# Side-chain changes in a minibinder against a DWNN domain-containing protein

The target is a DWNN domain-containing protein from Gnathostomata.

Target sequence: MAHIHYKFSSKLSYDTVVFDGPNISLTDLKKQIMGREKLRAGDCDLQIINAQTKEEFTEDGGHIPKGSSVIVRRIPLIGVKSSSNSRFVDRQNANVLGFFL

Starting binder sequence: GILERIETADFLDDFAYKLLRAQGDGEFISRRFVFQVADRAVELYRASTAPEAPQDFRNVLGWLMRISQDAGRHRDARRLYRLARRVLAQ

A model of the two together, with the target as the first chain:
Amino acid sequence: MAHIHYKFSSKLSYDTVVFDGPNISLTDLKKQIMGREKLRAGDCDLQIINAQTKEEFTEDGGHIPKGSSVIVRRIPLIGVKSSSNSRFVDRQNANVLGFFL
Amino acid sequence: GILERIETADFLDDFAYKLLRAQGDGEFISRRFVFQVADRAVELYRASTAPEAPQDFRNVLGWLMRISQDAGRHRDARRLYRLARRVLAQ
């Protein structure tokens, strides 16, 4: 079993994500952390930073190797939240979302 | 008060996120308190030289905008956005 060690910046100790194989995709890592921390995808995205190099993992950065330690930050998602469309963003909210991107 | 005791942007970020969660659980977060948190965020931003300070500031204001939107206070959300843009432009 392979491990990634993660912590939120305000916490003192790391928690662990377990997976199979030599690395994990950024998308899968975020999903596992959000599940463990009971975070809703409609409320936030996650920023994942290599704890040693301080470089942010991005989609262009590829997969995260097993054994990595990462710092996690919640990134606010701003938009019109409706019961029928959680991803709808009007023009004003699109500007705000771009502000955070 | 509680806000003066929060001396770093990363703790204020965590605090603002927790306000969003508390509101989702049924707690009332007043308009006045939202803007008090925003003012504290501005104070910490202006006092900081850290390279991550702009992102920390954006995140705090983002939680407050979300708190306002979820409460139906859309004018407040726009005010917070304009405040954030103005402060970051200085």

Every structure and binding outcome described here is a computational prediction, not a measurement.

## The binder's third and fourth helices

The first design combines Asn59→Phe with Arg78→His and is predicted to strengthen binding. In the binder's third helix, Asn59 rests against target Pro76, whereas the larger phenyl ring also covers Arg73 and Ile75. On the fourth helix, His78 gives up the arginine's marginal contact with target Gln92. Binder Asp13 also gains a salt bridge to target Arg73, and Leu20 meets target Asp43. Broader packing may explain the gain, though neither change is tested alone. Both enter the baseline, the best design so far.

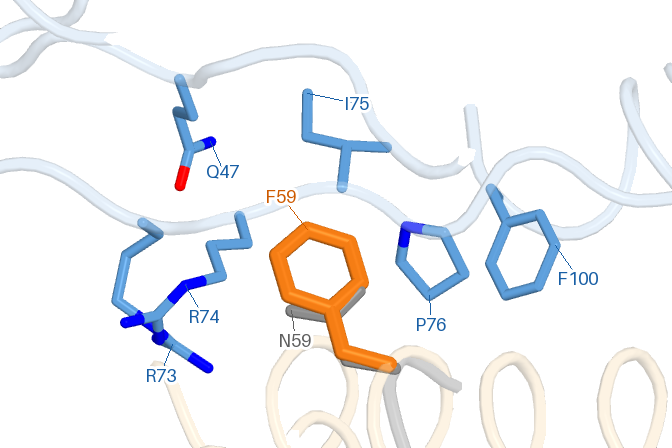
Asn59→Phe near target Arg73, Ile75 and Pro76, with the old side chain in gray, the new one in orange and target residues in blue. These views use one predicted model apiece and draw its polar contacts as dashes; some don't hold up in repeat predictions, and the text doesn't count them.

With Phe11→Met and Arg58→Asp, predicted binding is essentially unchanged, and the baseline stands. Met11, in the first helix, loses the ring's contact with target Ser10. Asp58 trades the arginine's packing against target Phe99 and Phe100 for a hydrogen bond to Gln92. The binder shifts and brings His78 against target Phe100, which may compensate.

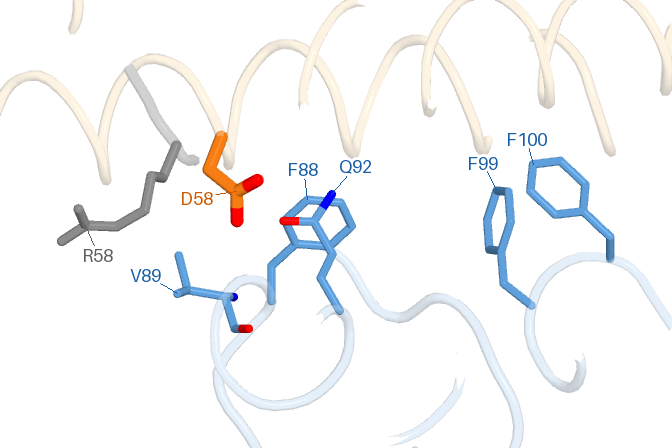
Arg58→Asp with target Gln92, Phe99 and Phe100.

Asp13→Glu, Arg21→Gln and Tyr81→Gln together are predicted to weaken binding and are discarded. Glu13 moves the salt bridge from target Arg73 to Arg74, and Gln21 removes a positive charge from beside target Arg40. On the fourth helix, Tyr81 lies against target Phe99, while Gln81 meets Phe100 instead. Replacing an aromatic ring with a polar amide in this hydrophobic patch is a plausible cost.

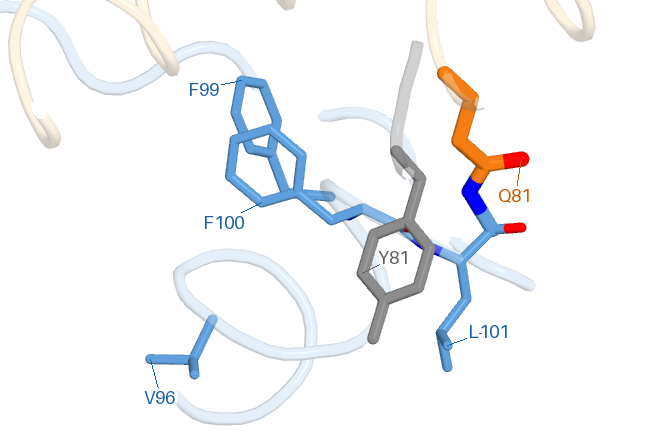
Tyr81→Gln among target Val96, Phe99 and Phe100.

## Around target Arg73 and Arg74

A large weakening of binding is predicted for Asp14→Gln, Trp63→Ile and Met65→Val, so none is kept. Neutral Gln14 cannot maintain the salt bridge to target Arg74. In the third helix, Trp63 spans target Cys44, Arg74, Ile75 and Pro76, of which isoleucine retains only Pro76. Val65 still reaches target Ile78 but exchanges Phe99 for Phe100 as the binder repositions. Losing both a charge pair and the broad indole surface around Arg74 probably accounts for much of the decline.

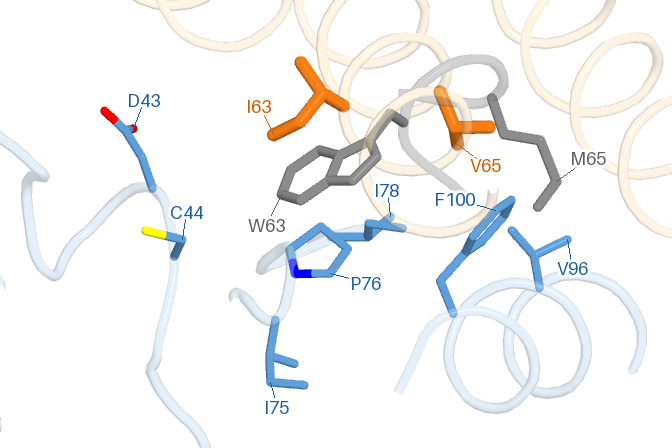
Trp63→Ile and Met65→Val with target Cys44, Ile75, Pro76, Ile78 and Phe100.

Tyr17→Trp with Ala84→Leu leaves predicted binding about the same, and the baseline is retained. Trp17 preserves the tyrosine's packing on target Leu39 and Arg74 and extends it to Asp43 and Cys44. However, Leu84 loses the alanine's contact with target Phe99, and the binder settles differently, separating its Leu20 from target Asp43. Gains and losses may cancel.

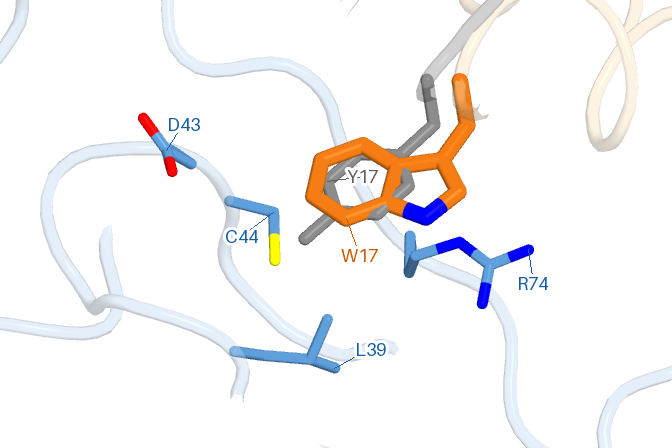
Tyr17→Trp beside target Leu39, Asp43, Cys44 and Arg74.

The design carrying Asp14→Glu, Gln55→Asp and Ala84→Val is predicted to weaken binding and is set aside. Glu14 keeps the salt bridge to target Arg74, but Asp55, in the third helix, loses the glutamine's hydrogen bond to target Gln47. Val84 no longer touches target Phe99. Since the preceding design loses that same contact without a net penalty, the missing hydrogen bond or the longer acid at position 14 may matter more.

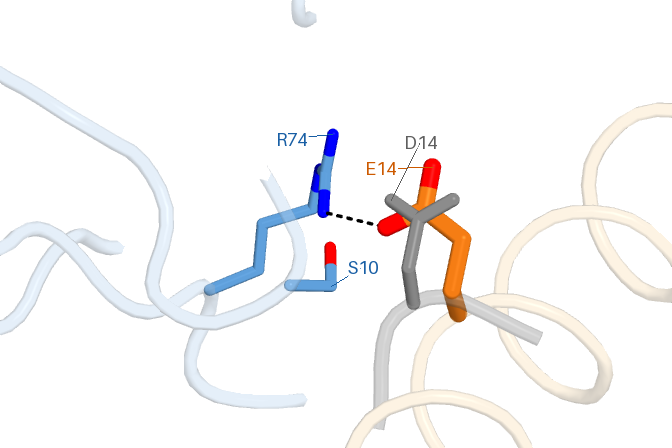
Asp14→Glu with target Ser10 and Arg74.

Combining Phe11→Ala, Gln69→Ser and Ala84→Leu has no appreciable effect on predicted binding, leaving the baseline in place. Ala11 gives up target Ser10, the short Ser69 loses a hydrogen bond to the backbone of target Gly79, and Leu84 again misses Phe99. Binder Asp10 meanwhile gains hydrogen bonds to target Ser9 and the Ser10 backbone. The lost contacts therefore seem dispensable, or at least replaceable.

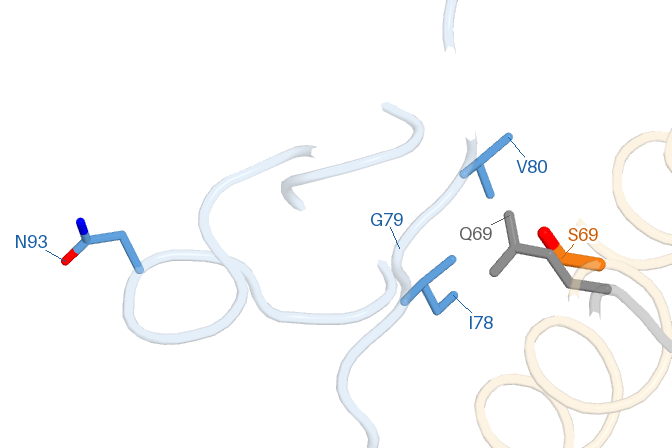
Gln69→Ser near target Ile78, Gly79 and Val80.

Phe11→Asn, Asp25→Gly and Asp56→Glu are jointly predicted to weaken binding, and the baseline again stands. Asn11 only brushes target Ser10, and Gly25 loses a faint contact with target Arg40. In the third helix, Glu56 lies against target Arg73 without forming the aspartate's salt bridge. Because other replacements of Phe11 are tolerated, this broken charge pair is the likelier cause, suggesting that an acid's length matters as well as its charge.

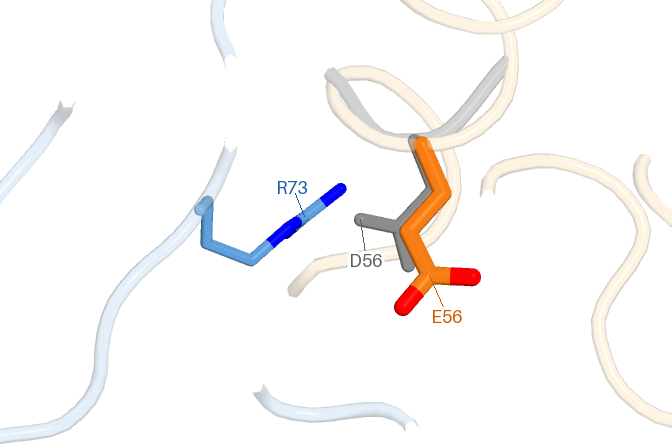
Asp56→Glu beside target Arg73.

## The target's serine loop and hydrophobic surfaces

For Asp10→Leu, Leu20→Val and Arg58→Tyr, the prediction is a severe weakening of binding, and the design is dropped. In the baseline, Asp10 sits against target Ser9 and Ser10, Leu20 against Asp43, and Arg58 against Phe99 and Phe100. The variant has no reliable modelled placement, so contacts cannot explain the result, although leucine would be a poor partner for serine hydroxyls.

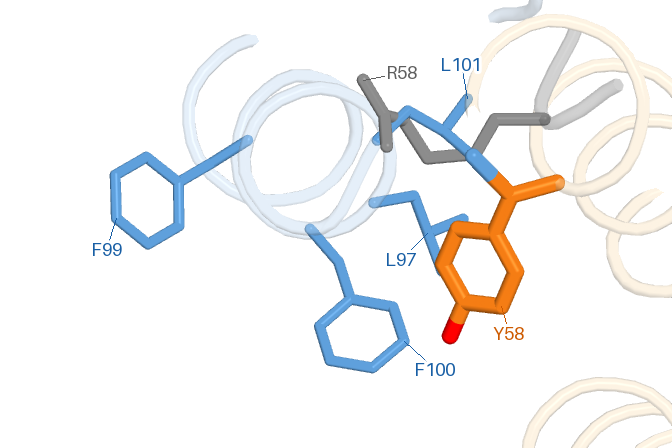
Arg58→Tyr near target Leu97, Phe99 and Phe100.

Arg21→Ile paired with Met65→Lys is predicted to weaken binding and is not carried forward. Ile21 removes the like-charge approach to target Arg40 and only grazes Asp43. Met65 packs against target Ile78 and Phe99, whereas Lys65 makes just a glancing contact with Phe100. The binder moves, and its Leu20 leaves target Asp43. A charged amine probably suits this nonpolar site less well than methionine does.

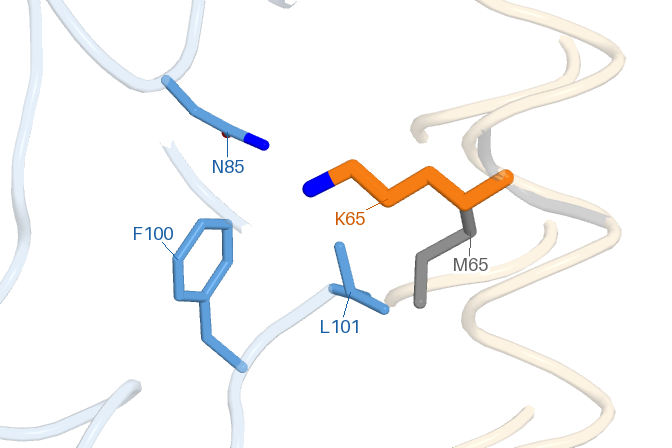
Met65→Lys near target Asn85 and Phe100, with the old binder laid onto the new pose.

Binding is predicted to weaken sharply with Asp13→Asn, Trp63→Leu and Gln69→Met, all of which are discarded. The original residues supply a salt bridge to target Arg73, broad packing around Arg74 and Pro76, and a hydrogen bond to the Gly79 backbone, respectively. The new complex is too uncertain for its contacts to be read. Still, both designs that shrink Trp63 fare very poorly, which suggests a need for its large ring.

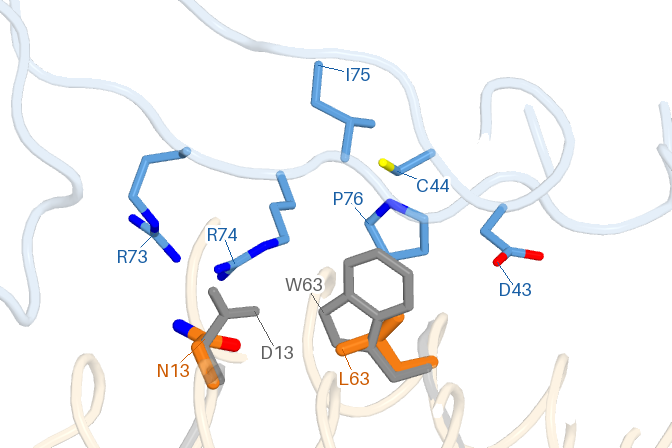
Trp63→Leu and Asp13→Asn with target Cys44, Arg73, Arg74 and Pro76, the variant laid onto the earlier design's pose.

Asp13→Arg, Leu20→Lys and Arg58→Trp are also predicted to weaken binding greatly, so the baseline holds. Arg13 hydrogen-bonds to target Ser9 but places a positive charge beside Arg73, its former salt-bridge partner. Lys20 loses target Asp43 despite their opposite charges, and Trp58 fails to engage Phe99 or Phe100. As the binder shifts, its Met65 also leaves target Ile78. Repulsion and lost packing probably both contribute.

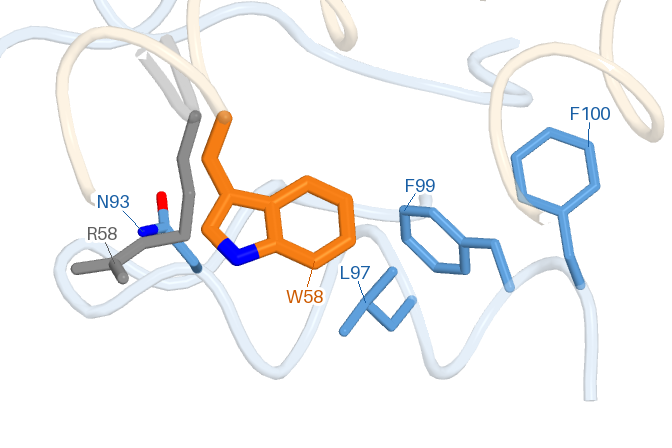
Arg58→Trp with target Leu97, Phe99 and Phe100.

A steep fall in predicted binding strength follows Asp10→Asn, Phe59→Met and Leu88→Phe, and none is adopted. Asn10 stays against target Ser9 and Ser10 and adds a hydrogen bond to the Ser9 backbone. Met59 keeps the ring's partners and adds target Phe100, while Phe88, on the binder's fourth helix, skims target Phe99, where leucine has no stable contact. Binder Asp13 switches from target Arg73 to Arg74. These contacts do not explain so large a loss.

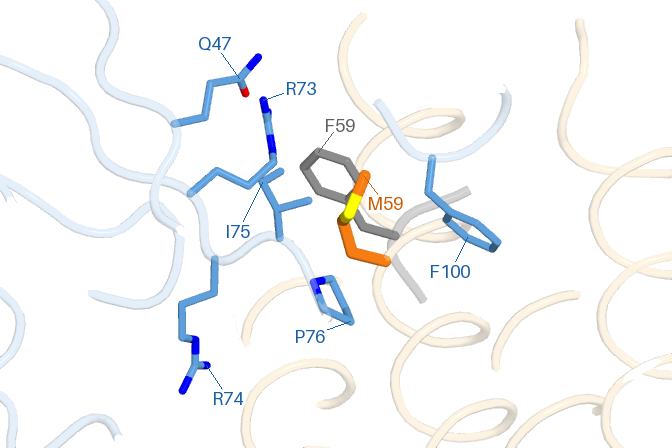
Phe59→Met among target Arg73, Ile75, Pro76 and Phe100.

The combination of Thr8→Ser, Asp10→Glu and Asp70→Ser is predicted to weaken binding and is left behind. Binder positions 8 and 70 make no lasting target contact before or after. Glu10 retains only a light touch on target Ser9, where aspartate fits against both serines, and binder Arg58 loses target Phe99. The shorter acid may fit this loop better.

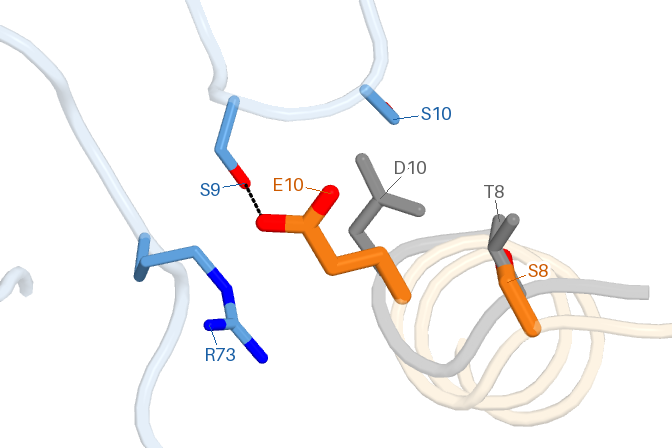
Asp10→Glu and Thr8→Ser near target Ser9, Ser10 and Arg73.

## The binder's first helix and the loop before its third

Phe11→Ala, Tyr17→Trp and Leu20→Phe are predicted to strengthen binding, and together they form the new baseline. Ala11 relinquishes target Ser10, and binder Asp10 again gains a hydrogen bond to Ser9. Trp17 keeps target Leu39 and Arg74, and Phe20 keeps Asp43. Binder Arg21 moves clear of target Arg40, although Trp63 loses Cys44 and Ile75. Larger rings may cover the same surface more fully. Ala11 and Trp17 each appear earlier in neutral designs, so Phe20 or the combination may be responsible.

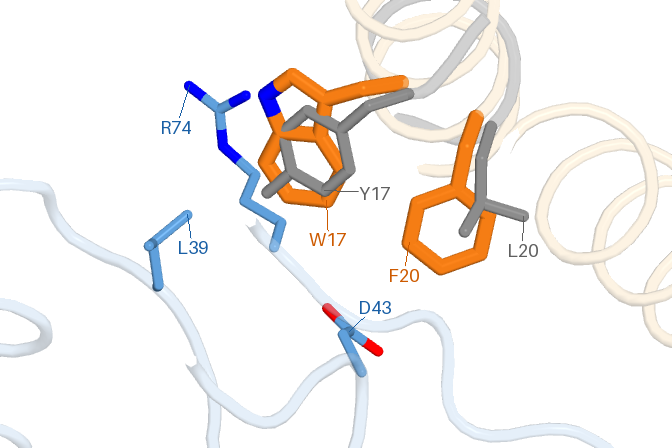
Tyr17→Trp and Leu20→Phe against target Leu39, Asp43 and Arg74.

With Asp13→Glu, Glu52→Tyr and Phe59→Asn, binding is predicted to strengthen further, and all three changes are kept. Glu13 pairs with target Arg74 in place of Arg73. Loop residue 52, previously without a stable partner, now lays a tyrosine ring against target Ile49 and Arg73. Asn59 gives up Arg73 but retains Ile75 and Pro76 and hydrogen-bonds to the Arg74 backbone. Binder Asp14 also gains a salt bridge to target Lys11, though Lys18 comes near that same positive charge. Tyr52 may take over the covering of Arg73, making a ring at position 59 unnecessary.

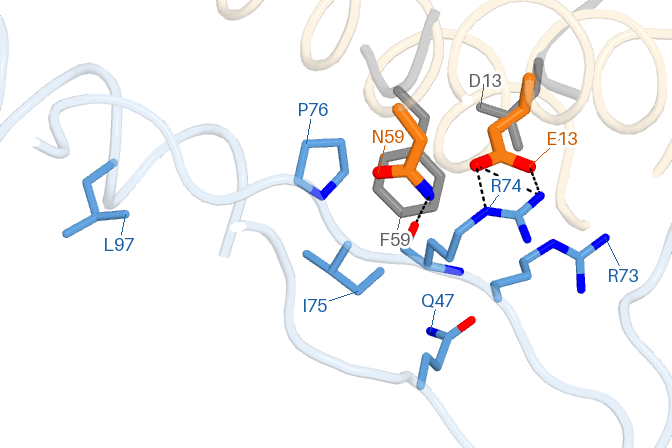
Phe59→Asn and Asp13→Glu with target Arg73, Arg74, Ile75 and Pro76.

## The assembled interface

This last design is the best overall, with a confidently modelled interface and far stronger predicted binding than the start. It carries Phe11→Ala, Asp13→Glu, Tyr17→Trp, Leu20→Phe, Glu52→Tyr and Arg78→His, with position 59 back at asparagine.

Final binder sequence: GILERIETADALEDFAWKLFRAQGDGEFISRRFVFQVADRAVELYRASTAPYAPQDFRNVLGWLMRISQDAGRHRDAHRLYRLARRVLAQ

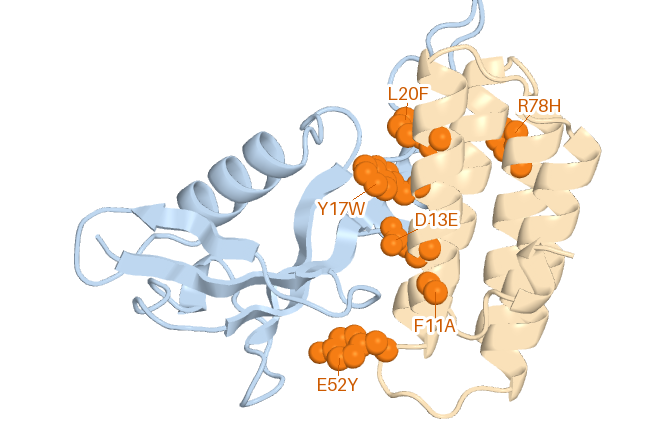
The final complex, with the target in pale blue, the binder in pale orange and side chains that differ from the start as orange spheres.

Because the changes come in groups, preferences at single positions remain inferences. The predictions favor a binder that surrounds target Arg73 and Arg74 with acids and aromatic rings. Binder Glu13 and Asp14 pair with Arg74, and Asp56 with Arg73, while Trp17, Tyr52 and Trp63 pack against these arginines and the surface around them. Phe20 and Arg66 meet target Asp43 through packing and a salt bridge, respectively. Position 59 accommodates phenylalanine or, alongside Tyr52, a hydrogen-bonding asparagine, and the short Asp10 suits the target's serine loop.

The target's hydrophobic residues Ile78, Val96, Phe99 and Phe100 appear to favor nonpolar surface, supplied chiefly by binder Met65, Tyr81 and the long chain of Arg58. Binder positions 11, 69 and 84 seem more permissive.

The predictions argue against shrinking Trp63, placing a positive charge at binder position 13 or 65, neutralizing Asp14, and lengthening Asp10 or Asp56. They also disfavor valine or lysine at position 20, glutamine at 81, and bulky aromatics at 58, despite the target phenylalanines nearby.